Biochemist: A phenylalanine sits in a helix at this site on the bacterial toxin HigB-1. What does the starting antibody Fv place around it?

The target: MIHSFKDARLENLFRQGKHQAGLPTEITESIISRLAVIHSATTVKDLTSNSLRYEKLPMTRNKYSSVRVNSKYRLFFTWNDGAHDVHLSAHNYKSLLN

The starting antibody: VH: QVQLQESGPGLVKPSETLSLTCTVSGFNVSSSRVHWVRQAPGKGLEWLGVITPDGTTYYNTPFTSRLTISVDTSKNQFSLKLSSVTAADTAVYYCAREIPGLETHWGQGTLVTVSS VL: EIVLTQSPDFQSVTPKEKVTITCRASQSIYFVLHWYQQKPDQSPKLLIKHTFFPLSGIPSRFSGSGSGTDFTLTINSLEAEDAATYYCQQLEEAHVTFGQGTKLEIK

The two are predicted to dock like this:
């Protein structure tokens, strides 16, 4: 279950079905599909399929995880009985080290 | 190739326990959700419950007191037990594998009749 | 307790027509809705996952749309082989609910 988003564009898209300026239009349906998978998951093991390319991020002491949207973008989140701080990024995890 | 096959007795007497096995191949039993679903003759699909990769079970509310779902990883088998059956439990029983975000694979189903 | 209500329960259809089946959820399920097809004496077959995404091998005449509480399965130019019962299905916190089904028969 997704408890929170760091990215208001993703929250508005997923919770309200509203188009969001600034999201890559060509991947919007893939973003929705990945958010639906994350929302349906009850354990992190539900996210470990090869097609999702799930990763825990050791550089964040495994605080953050990600799943792949396409070759450029991933969804990042923390996991505590569901997903928190969900956001889209092109492999930019340096802001998570703070 | 992924395969699921339900097996068990086709006839069960009222008040007894219905016991079914789902034998699986072509996937890692520790990495998949396995659901049990039934369908009474001429009726719709009714979800019974699921066992998740970490061994946690979730049951549909009407069945919480009667239903047990388990896994034996050494035999690649999932099991369903439904206690205290009545004629209302007559149905085709399916096991189905879910990989979140990908596909779902269903067994062929097995008819269980509850009759004296 | 999420309830899925399909409409219609039954429809007699002519080949080549456009067919629309609806599914309404009692509360928002966002995009986490799947469509199944079941032909007589067969296991259910997943057609469309997460509202929009047909599985590999599903004919292009099948499409899904919707969000929140209102969802639609569309069959453009119905084929005789599409005569079946169709179910919507949701997944919330590991619990699954099916709609009551929509039976399509050929006129």
């Amino acid at each position: 279950m997704i408890h929170s988003f760091k990215d208001a564009r993703l929250e508005n898209l997923f919770r309200q079905g509203k188009h969001q300026a600034g999201l890559p239009t060509e991947i919007t349906e893939s973003i929705i599909s990945r958010l639906a998978v994350i929302h349906s998951a009850t354990t992190v093991k539900d996210l470990t399929s090869n097609s999702l390319r799930y990763e825990k991020l050791p550089m964040t002491r495994n605080k953050y995880s990600s799943v792949r949207v396409n070759s450029k973008y991933r969804l990042f989140f923390t996991w505590n009985d569901g997903a928190h701080d969900v956001h889209l990024s092109a492999h930019n995890y340096k802001s998570l080290l703070n | 190739q992924v395969q699921l096959q339900e097996s068990g007795p086709g006839l069960v007497k009222p008040s007894e326990t219905l016991s079914l096995t789902c034998t699986v191949s072509g996937f890692n039993v520790s990495s998949s959700r396995v659901h049990w679903v039934r369908q009474a003759p001429g009726k719709g699909l009714e979800w019974l419950g699921v066992i998740t990769p970490d061994g946690t079970t979730y049951y549909n509310t009407p069945f919480t007191s009667r239903l047990t779902i388990s896994v034996d990883t050494s035999k690649n088998q999932f099991s369903l037990k439904l206690s205290s059956v009545t004629a209302a439990d007559t149905a085709v029983y399916y096991c189905a594998r879910e990989i979140p975000g990908l596909e779902t694979h269903w067994g062929q189903g097995t008819l269980v009749t509850v009759s004296s | 307790e999420i309830v899925l209500t399909q409409s219609p329960d039954f429809q007699s259809v002519t080949p080549k027509e456009k067919v629309t089946i609806t599914c309404r959820a009692s509360q928002s399920i966002y995009f986490v809705l799947h469509w199944y097809q079941q032909k007589p004496d067969q296991s259910p077959k997943l057609l469309i996952k997460h509202t929009f995404f047909p599985l590999s091998g599903i004919p292009s005449r099948f499409s899904g749309s919707g969000s929140g509480t209102d969802f639609t399965l569309t069959i453009n130019s119905l084929e005789a082989e599409d005569a079946a019962t169709y179910y919507c299905q949701q997944l919330e916190e590991a619990h699954v609910t099916f709609g009551q089904g929509t039976k399509l028969e050929i006129k």

Structural biologist: Light Tyr30 and Phe31 rest against that residue, target Phe14, while the heavy chain meets target Thr42, Lys45 and Asp46. Numbering is sequential along each chain. Both the structures and the changes in binding are computed, not measured.

Biochemist: Taking that design as the incumbent, what about light tyrosine 30 to alanine?

Structural biologist: The tyrosine lies against target Phe14, Arg15 and His39, and hydrogen-bonds to Arg15. The mutant is expected to be a much weaker binder. Alanine retains only Phe14, presumably because a methyl group cannot span the patch or supply the hydrogen bond.

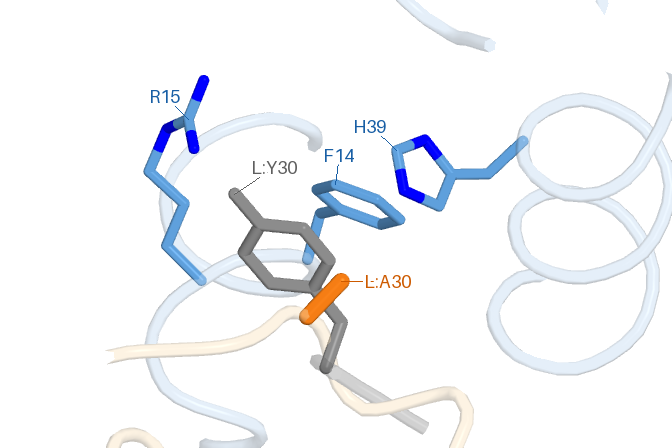
Light tyrosine 30 to alanine, with the old side chain gray, the new one orange, and target Phe14, Arg15 and His39 blue. Dashes in these pictures mark polar contacts in a single prediction; the discussion ignores those that don't recur across predictions.

Biochemist: And heavy leucine 102 to tyrosine with light tyrosine 30 to arginine?

Structural biologist: The leucine grazes target Ser51, and the tyrosine covers target Phe14, Arg15 and His39. This mutant is predicted to bind far more weakly. No reliable pose emerges, so losing the light-chain ring is only a suspected cause.

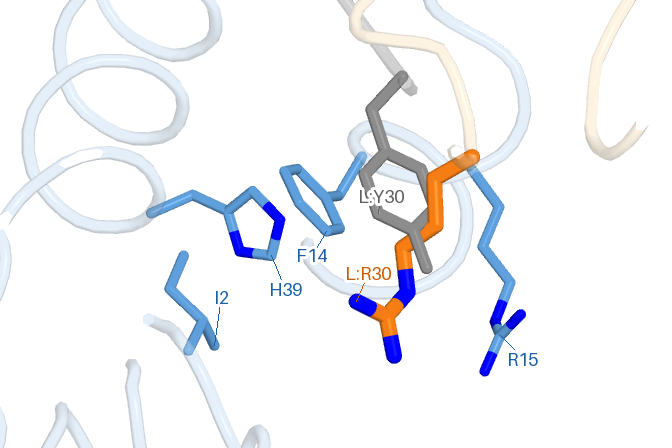
Light tyrosine 30 to arginine, near target Phe14, Arg15 and His39.

Biochemist: What does light valine 32 to threonine do?

Structural biologist: Valine sits against target Ala36. Much weaker binding is predicted. Threonine only brushes target His39, and light Tyr30 loses its hydrogen bond to target Arg15. Since the shapes are similar, the likely trouble is a hydroxyl in a nonpolar contact.

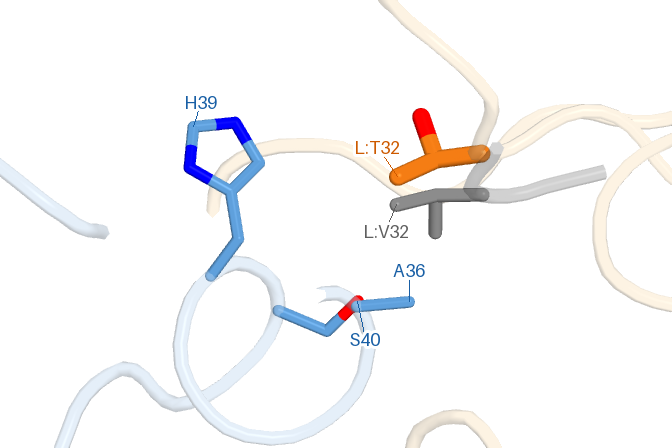
Light valine 32 to threonine, beside target Ala36, His39 and Ser40.

Biochemist: How about heavy glycine 101 to phenylalanine with light glutamate 93 to isoleucine?

Structural biologist: The glycine just reaches target Val37, and the glutamate touches target Met1. This mutant is expected to be a far weaker binder. Its placement is uncertain, leaving no contacts to explain the result.

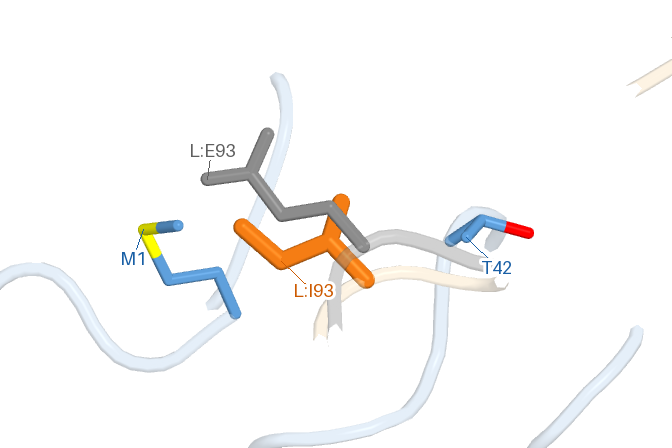
Light glutamate 93 to isoleucine, with target Met1 and Thr42.

Biochemist: What if light tyrosine 30 to arginine accompanies light phenylalanine 31 to tyrosine?

Structural biologist: Both original rings touch target Phe14, with Tyr30 also on target Arg15 and His39, and Phe31 on target Ile32. The prediction is much weaker binding. The antibody shifts, and both new residues hydrogen-bond to the Phe14 backbone, but the bond to Arg15 disappears and light Val32 leaves target Ala36. The new bonds apparently fail to repay such losses.

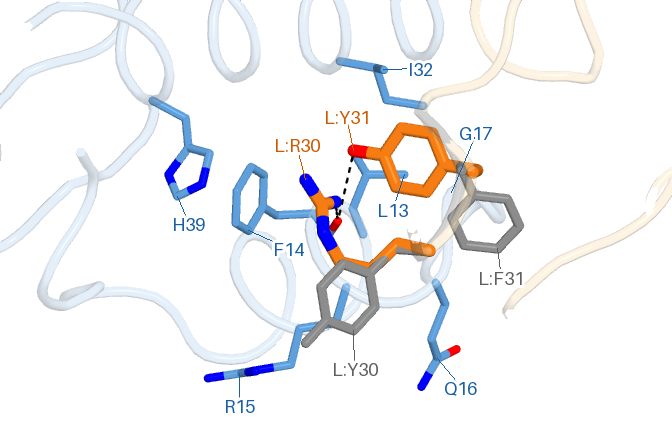
Light tyrosine 30 to arginine and phenylalanine 31 to tyrosine near target Phe14 and Arg15, with the old binder overlaid on the new pose.

Biochemist: And heavy tyrosine 58 to phenylalanine with light phenylalanine 53 to tyrosine?

Structural biologist: Heavy Tyr58 skims target Thr42, while light Phe53 meets target Glu29 and Ser33. The mutant is predicted to bind much more weakly. Heavy Phe58 settles against Thr42, and light Tyr53 trades Ser33 for target Ile32. The cost may lie elsewhere, as heavy Pro100 leaves target Asp46 and light Tyr30 leaves target His39.

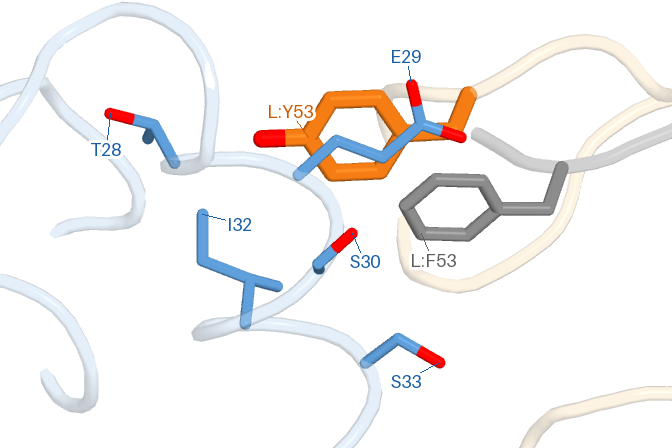
Light phenylalanine 53 to tyrosine, near target Glu29, Ile32 and Ser33.

Biochemist: What comes of heavy aspartate 54 to tyrosine?

Structural biologist: The aspartate has only glancing contact with target Thr43 and Lys45. A much weaker binder is expected, with no dependable pose. The ring may be too bulky here, though no contacts confirm that.

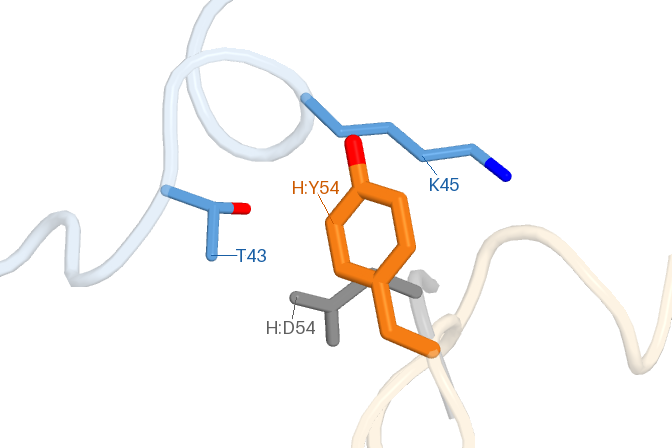
Heavy aspartate 54 to tyrosine, beside target Thr43 and Lys45.

Biochemist: Take light phenylalanine 31 to tryptophan with light phenylalanine 52 to histidine.

Structural biologist: Both phenylalanines touch target Ile32, and Phe31 also meets target Phe14. Binding is predicted to be far weaker. Tryptophan spreads across target Phe14, Gln16, Gly17, Ile32 and Ala36, while histidine hardly reaches Gly17. The antibody moves, and light Tyr30 loses its Phe14 contact and its bond to target Arg15, so the larger ring may displace its neighbour.

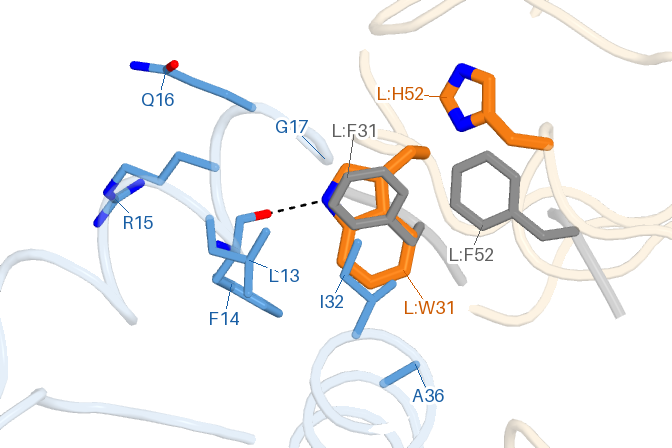
Light phenylalanine 31 to tryptophan and phenylalanine 52 to histidine, around target Phe14, Gly17 and Ile32.

Biochemist: What about heavy aspartate 54 to tyrosine plus heavy leucine 102 to threonine?

Structural biologist: The aspartate lightly touches target Thr43 and Lys45, and the leucine target Ser51. This mutant is expected to be a much weaker binder and cannot be placed reliably. The tyrosine does that alone, so threonine's effect is unknown.

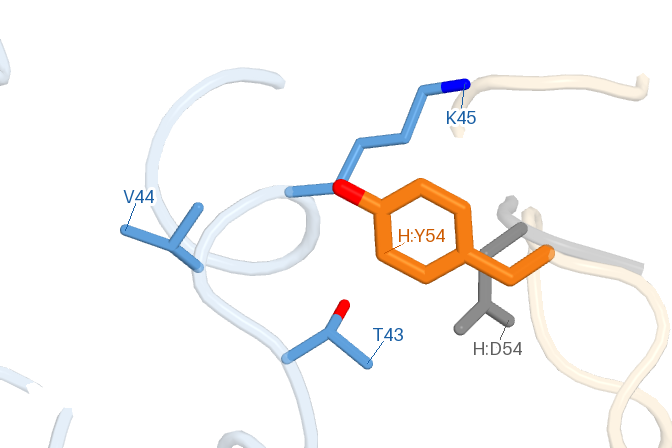
Heavy aspartate 54 to tyrosine, with target Thr43, Val44 and Lys45.

Biochemist: And light phenylalanine 31 to valine?

Structural biologist: The ring lies on target Phe14 and Ile32. The mutant is predicted to bind more tightly and becomes the incumbent. Valine keeps Phe14 and adds a backbone-to-backbone hydrogen bond with it. Light Val32 also reaches Phe14, and light His50 gains target Ile32, although light Glu92 loses its bond to target His39. A compact side chain probably lets the loop sit closer.

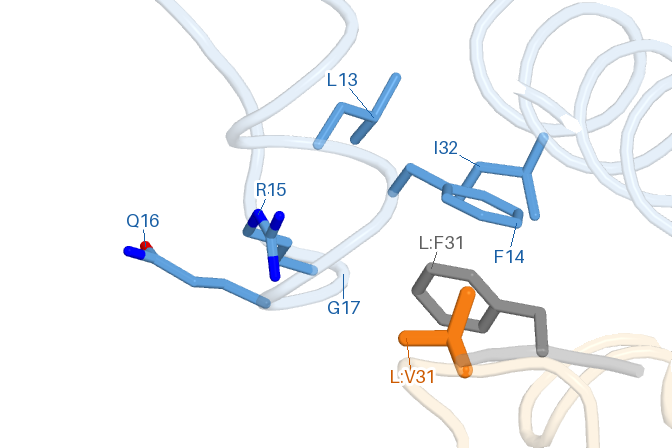
Light phenylalanine 31 to valine, near target Phe14 and Ile32.

Biochemist: How does heavy arginine 33 to threonine fare with light valine 31 to phenylalanine?

Structural biologist: The arginine forms a salt bridge with target Asp46 and bonds to the backbone of target Ser40, while the valine holds target Phe14. Far weaker binding is predicted, without a trustworthy pose. Undoing the valine replacement and removing the charge could both contribute.

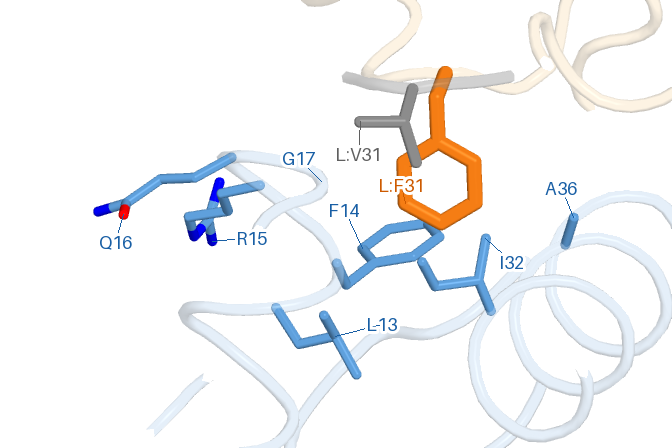
Light valine 31 to phenylalanine, near target Phe14, Ile32 and Ala36.

Biochemist: What of heavy proline 100 to leucine with light glutamate 92 to tyrosine?

Structural biologist: The proline now skims target Val37, Ser40 and Asp46, and the glutamate has no consistent partner. This mutant is expected to be a stronger binder, so both replacements join light Val31 in the incumbent. Leucine fits against those residues and target Ala41, while tyrosine rests on target His39. Each plausibly fills out a loose contact, but their contributions cannot be separated.

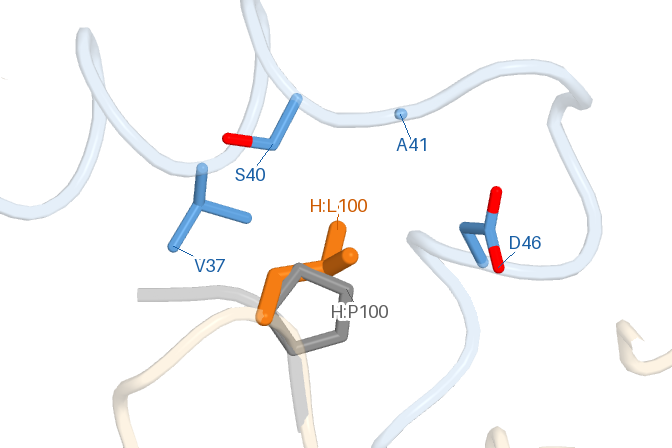
Heavy proline 100 to leucine, among target Val37, Ser40, Ala41 and Asp46.

Biochemist: And heavy leucine 100 to isoleucine?

Structural biologist: Leucine covers target Val37, Ser40, Ala41 and Asp46. Predicted binding is about the same, and the incumbent keeps leucine. Isoleucine retains all but Val37, suggesting some tolerance in hydrophobic shape.

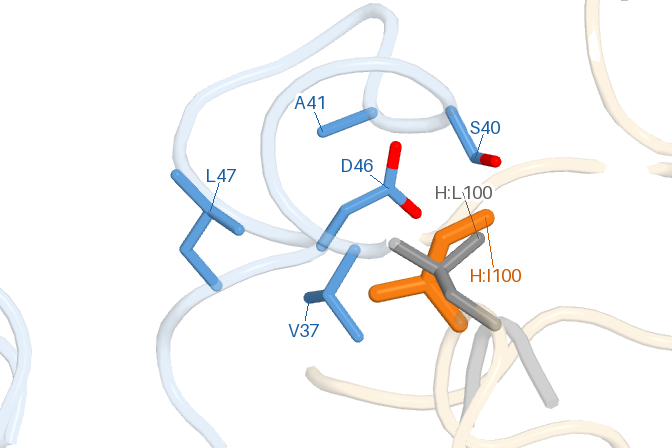
Heavy leucine 100 to isoleucine, among target Val37, Ser40, Ala41 and Asp46.

Biochemist: What happens with heavy arginine 33 to tyrosine and light valine 31 to serine?

Structural biologist: The arginine hydrogen-bonds to target Thr42 and pairs with the charge of target Asp46, while the valine leans on target Phe14. The mutant is predicted to bind much more weakly. It finds no settled position on the target. Tyrosine cannot supply the salt bridge and serine offers less nonpolar surface, so either or both may be responsible.

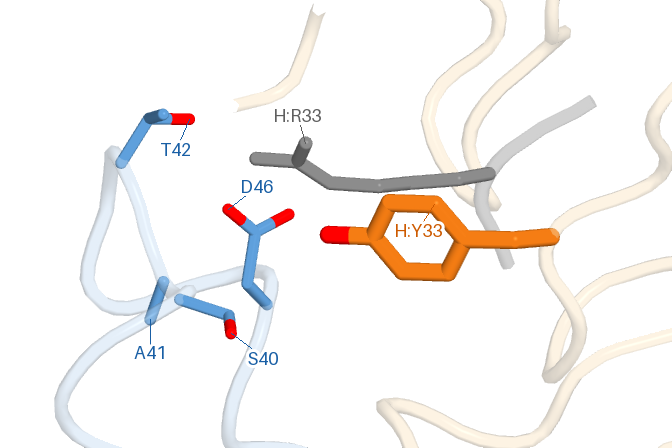
Heavy arginine 33 to tyrosine, near target Ser40, Thr42 and Asp46.

Biochemist: What does heavy serine 31 to aspartate do?

Structural biologist: Serine brushes target Lys45 and Thr48. The mutant is expected to bind about as tightly, so serine stays. Aspartate touches target Ser49 but forms no salt bridge with the lysine, which may be why its charge adds little.

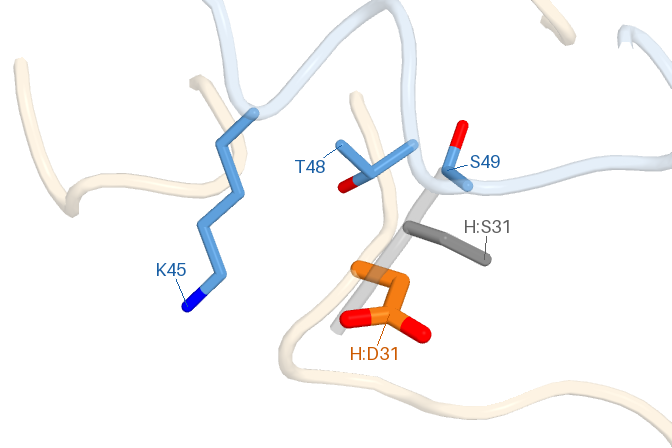
Heavy serine 31 to aspartate, beside target Lys45, Thr48 and Ser49.

Biochemist: And heavy arginine 33 to asparagine?

Structural biologist: The arginine still has its hydrogen bond to target Thr42 and its salt bridge with target Asp46. This mutant is expected to be a far weaker binder. Asparagine makes no lasting contact with the target, and nearby heavy Pro53 and Asp54 come away from target Asp46 and Thr43. With nothing else replaced, the likely cause is the loss of arginine's reach and positive charge, which also fits the threonine and tyrosine mutants at this position.

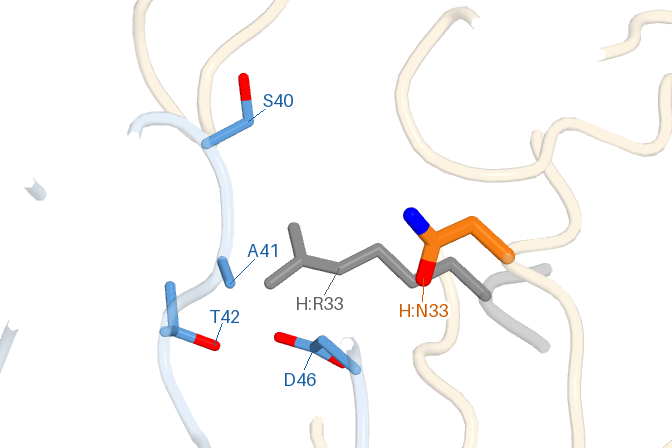
Heavy arginine 33 to asparagine, near target Ser40, Thr42 and Asp46.

Biochemist: How about light valine 31 to tryptophan with light phenylalanine 52 to asparagine?

Structural biologist: The valine touches target Phe14, and the phenylalanine now lies over target Gly17. Much weaker binding is predicted, and the pose is too uncertain to read. Crowding by the tryptophan would agree with the other large rings at light position 31, but losing the phenylalanine could matter too.

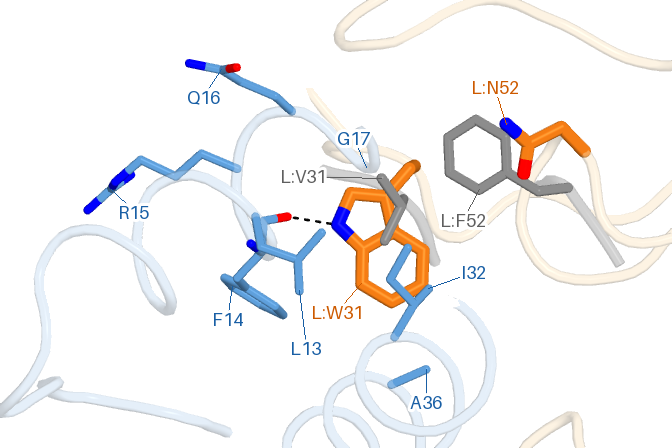
Light valine 31 to tryptophan and phenylalanine 52 to asparagine, around target Phe14, Gly17 and Ile32.

Biochemist: What comes of heavy threonine 52 to arginine with heavy aspartate 54 to serine?

Structural biologist: The threonine grazes target Thr42, and the aspartate rests on target Thr43. The mutant is predicted to bind more tightly, and both replacements enter the incumbent. The antibody shifts, and heavy Arg52 forms a salt bridge with target Asp46 and a hydrogen bond to the backbone of target Ser40, while heavy Ser54 meets target Lys45. Heavy Arg33 gives up its bonds to Asp46 and Thr42, and heavy Tyr58 now hydrogen-bonds to Thr42. The new arginine seems to take over the old one's charge pairing, though the serine may share in the gain.

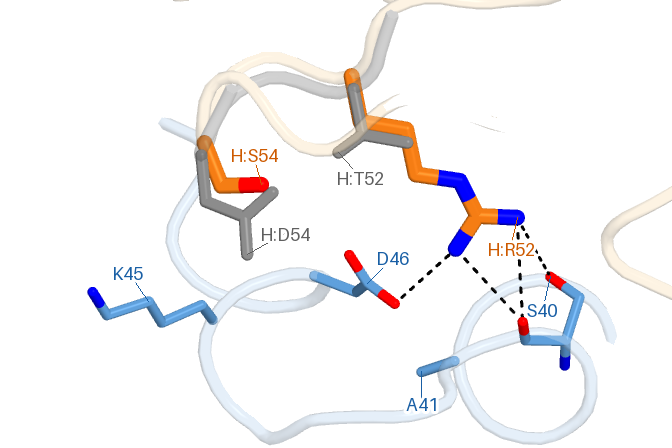
Heavy threonine 52 to arginine and aspartate 54 to serine near target Ser40, Lys45 and Asp46, with the old binder overlaid on the new pose.

Biochemist: Which design comes out best overall?

Structural biologist: That last mutant, which is expected to be a far stronger binder than the starting antibody and has a confidently predicted interface. It carries heavy threonine 52 to arginine, aspartate 54 to serine and proline 100 to leucine, with light phenylalanine 31 to valine and glutamate 92 to tyrosine.

Its sequence: VH: QVQLQESGPGLVKPSETLSLTCTVSGFNVSSSRVHWVRQAPGKGLEWLGVIRPSGTTYYNTPFTSRLTISVDTSKNQFSLKLSSVTAADTAVYYCAREILGLETHWGQGTLVTVSS VL: EIVLTQSPDFQSVTPKEKVTITCRASQSIYVVLHWYQQKPDQSPKLLIKHTFFPLSGIPSRFSGSGSGTDFTLTINSLEAEDAATYYCQQLYEAHVTFGQGTKLEIK

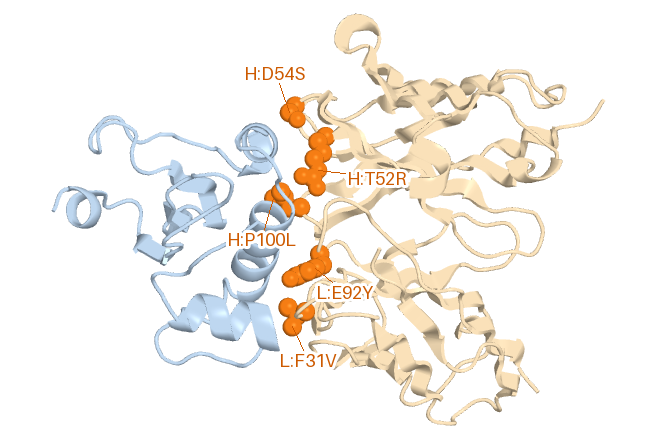
The whole final complex, with the target pale blue, the binder pale orange, and the side chains that differ from the start as orange spheres.

Biochemist: So what does this target want from a binder?

Structural biologist: Around target Phe14, the predictions favor a tyrosine at light position 30, lying across Phe14 and Arg15, followed by compact nonpolar side chains at 31 and 32. In the final pose, light Val31 meets target Gln16 and Ile32, and light Val32 meets target Phe14 and Ala36. They also favor an arginine paired with target Asp46, supplied first from heavy position 33 and finally from 52, with serine at 54 and heavy Tyr58 bonding to target Thr42 and Asp46. A branched hydrophobic residue at heavy 100, where leucine reaches target Val37, is favored together with a tyrosine at light 92 against target His39.

They go against trimming light Tyr30, putting a large ring at light 31 or heavy 54, making light 32 polar, and removing heavy Arg33 while it is the only salt-bridge partner of target Asp46.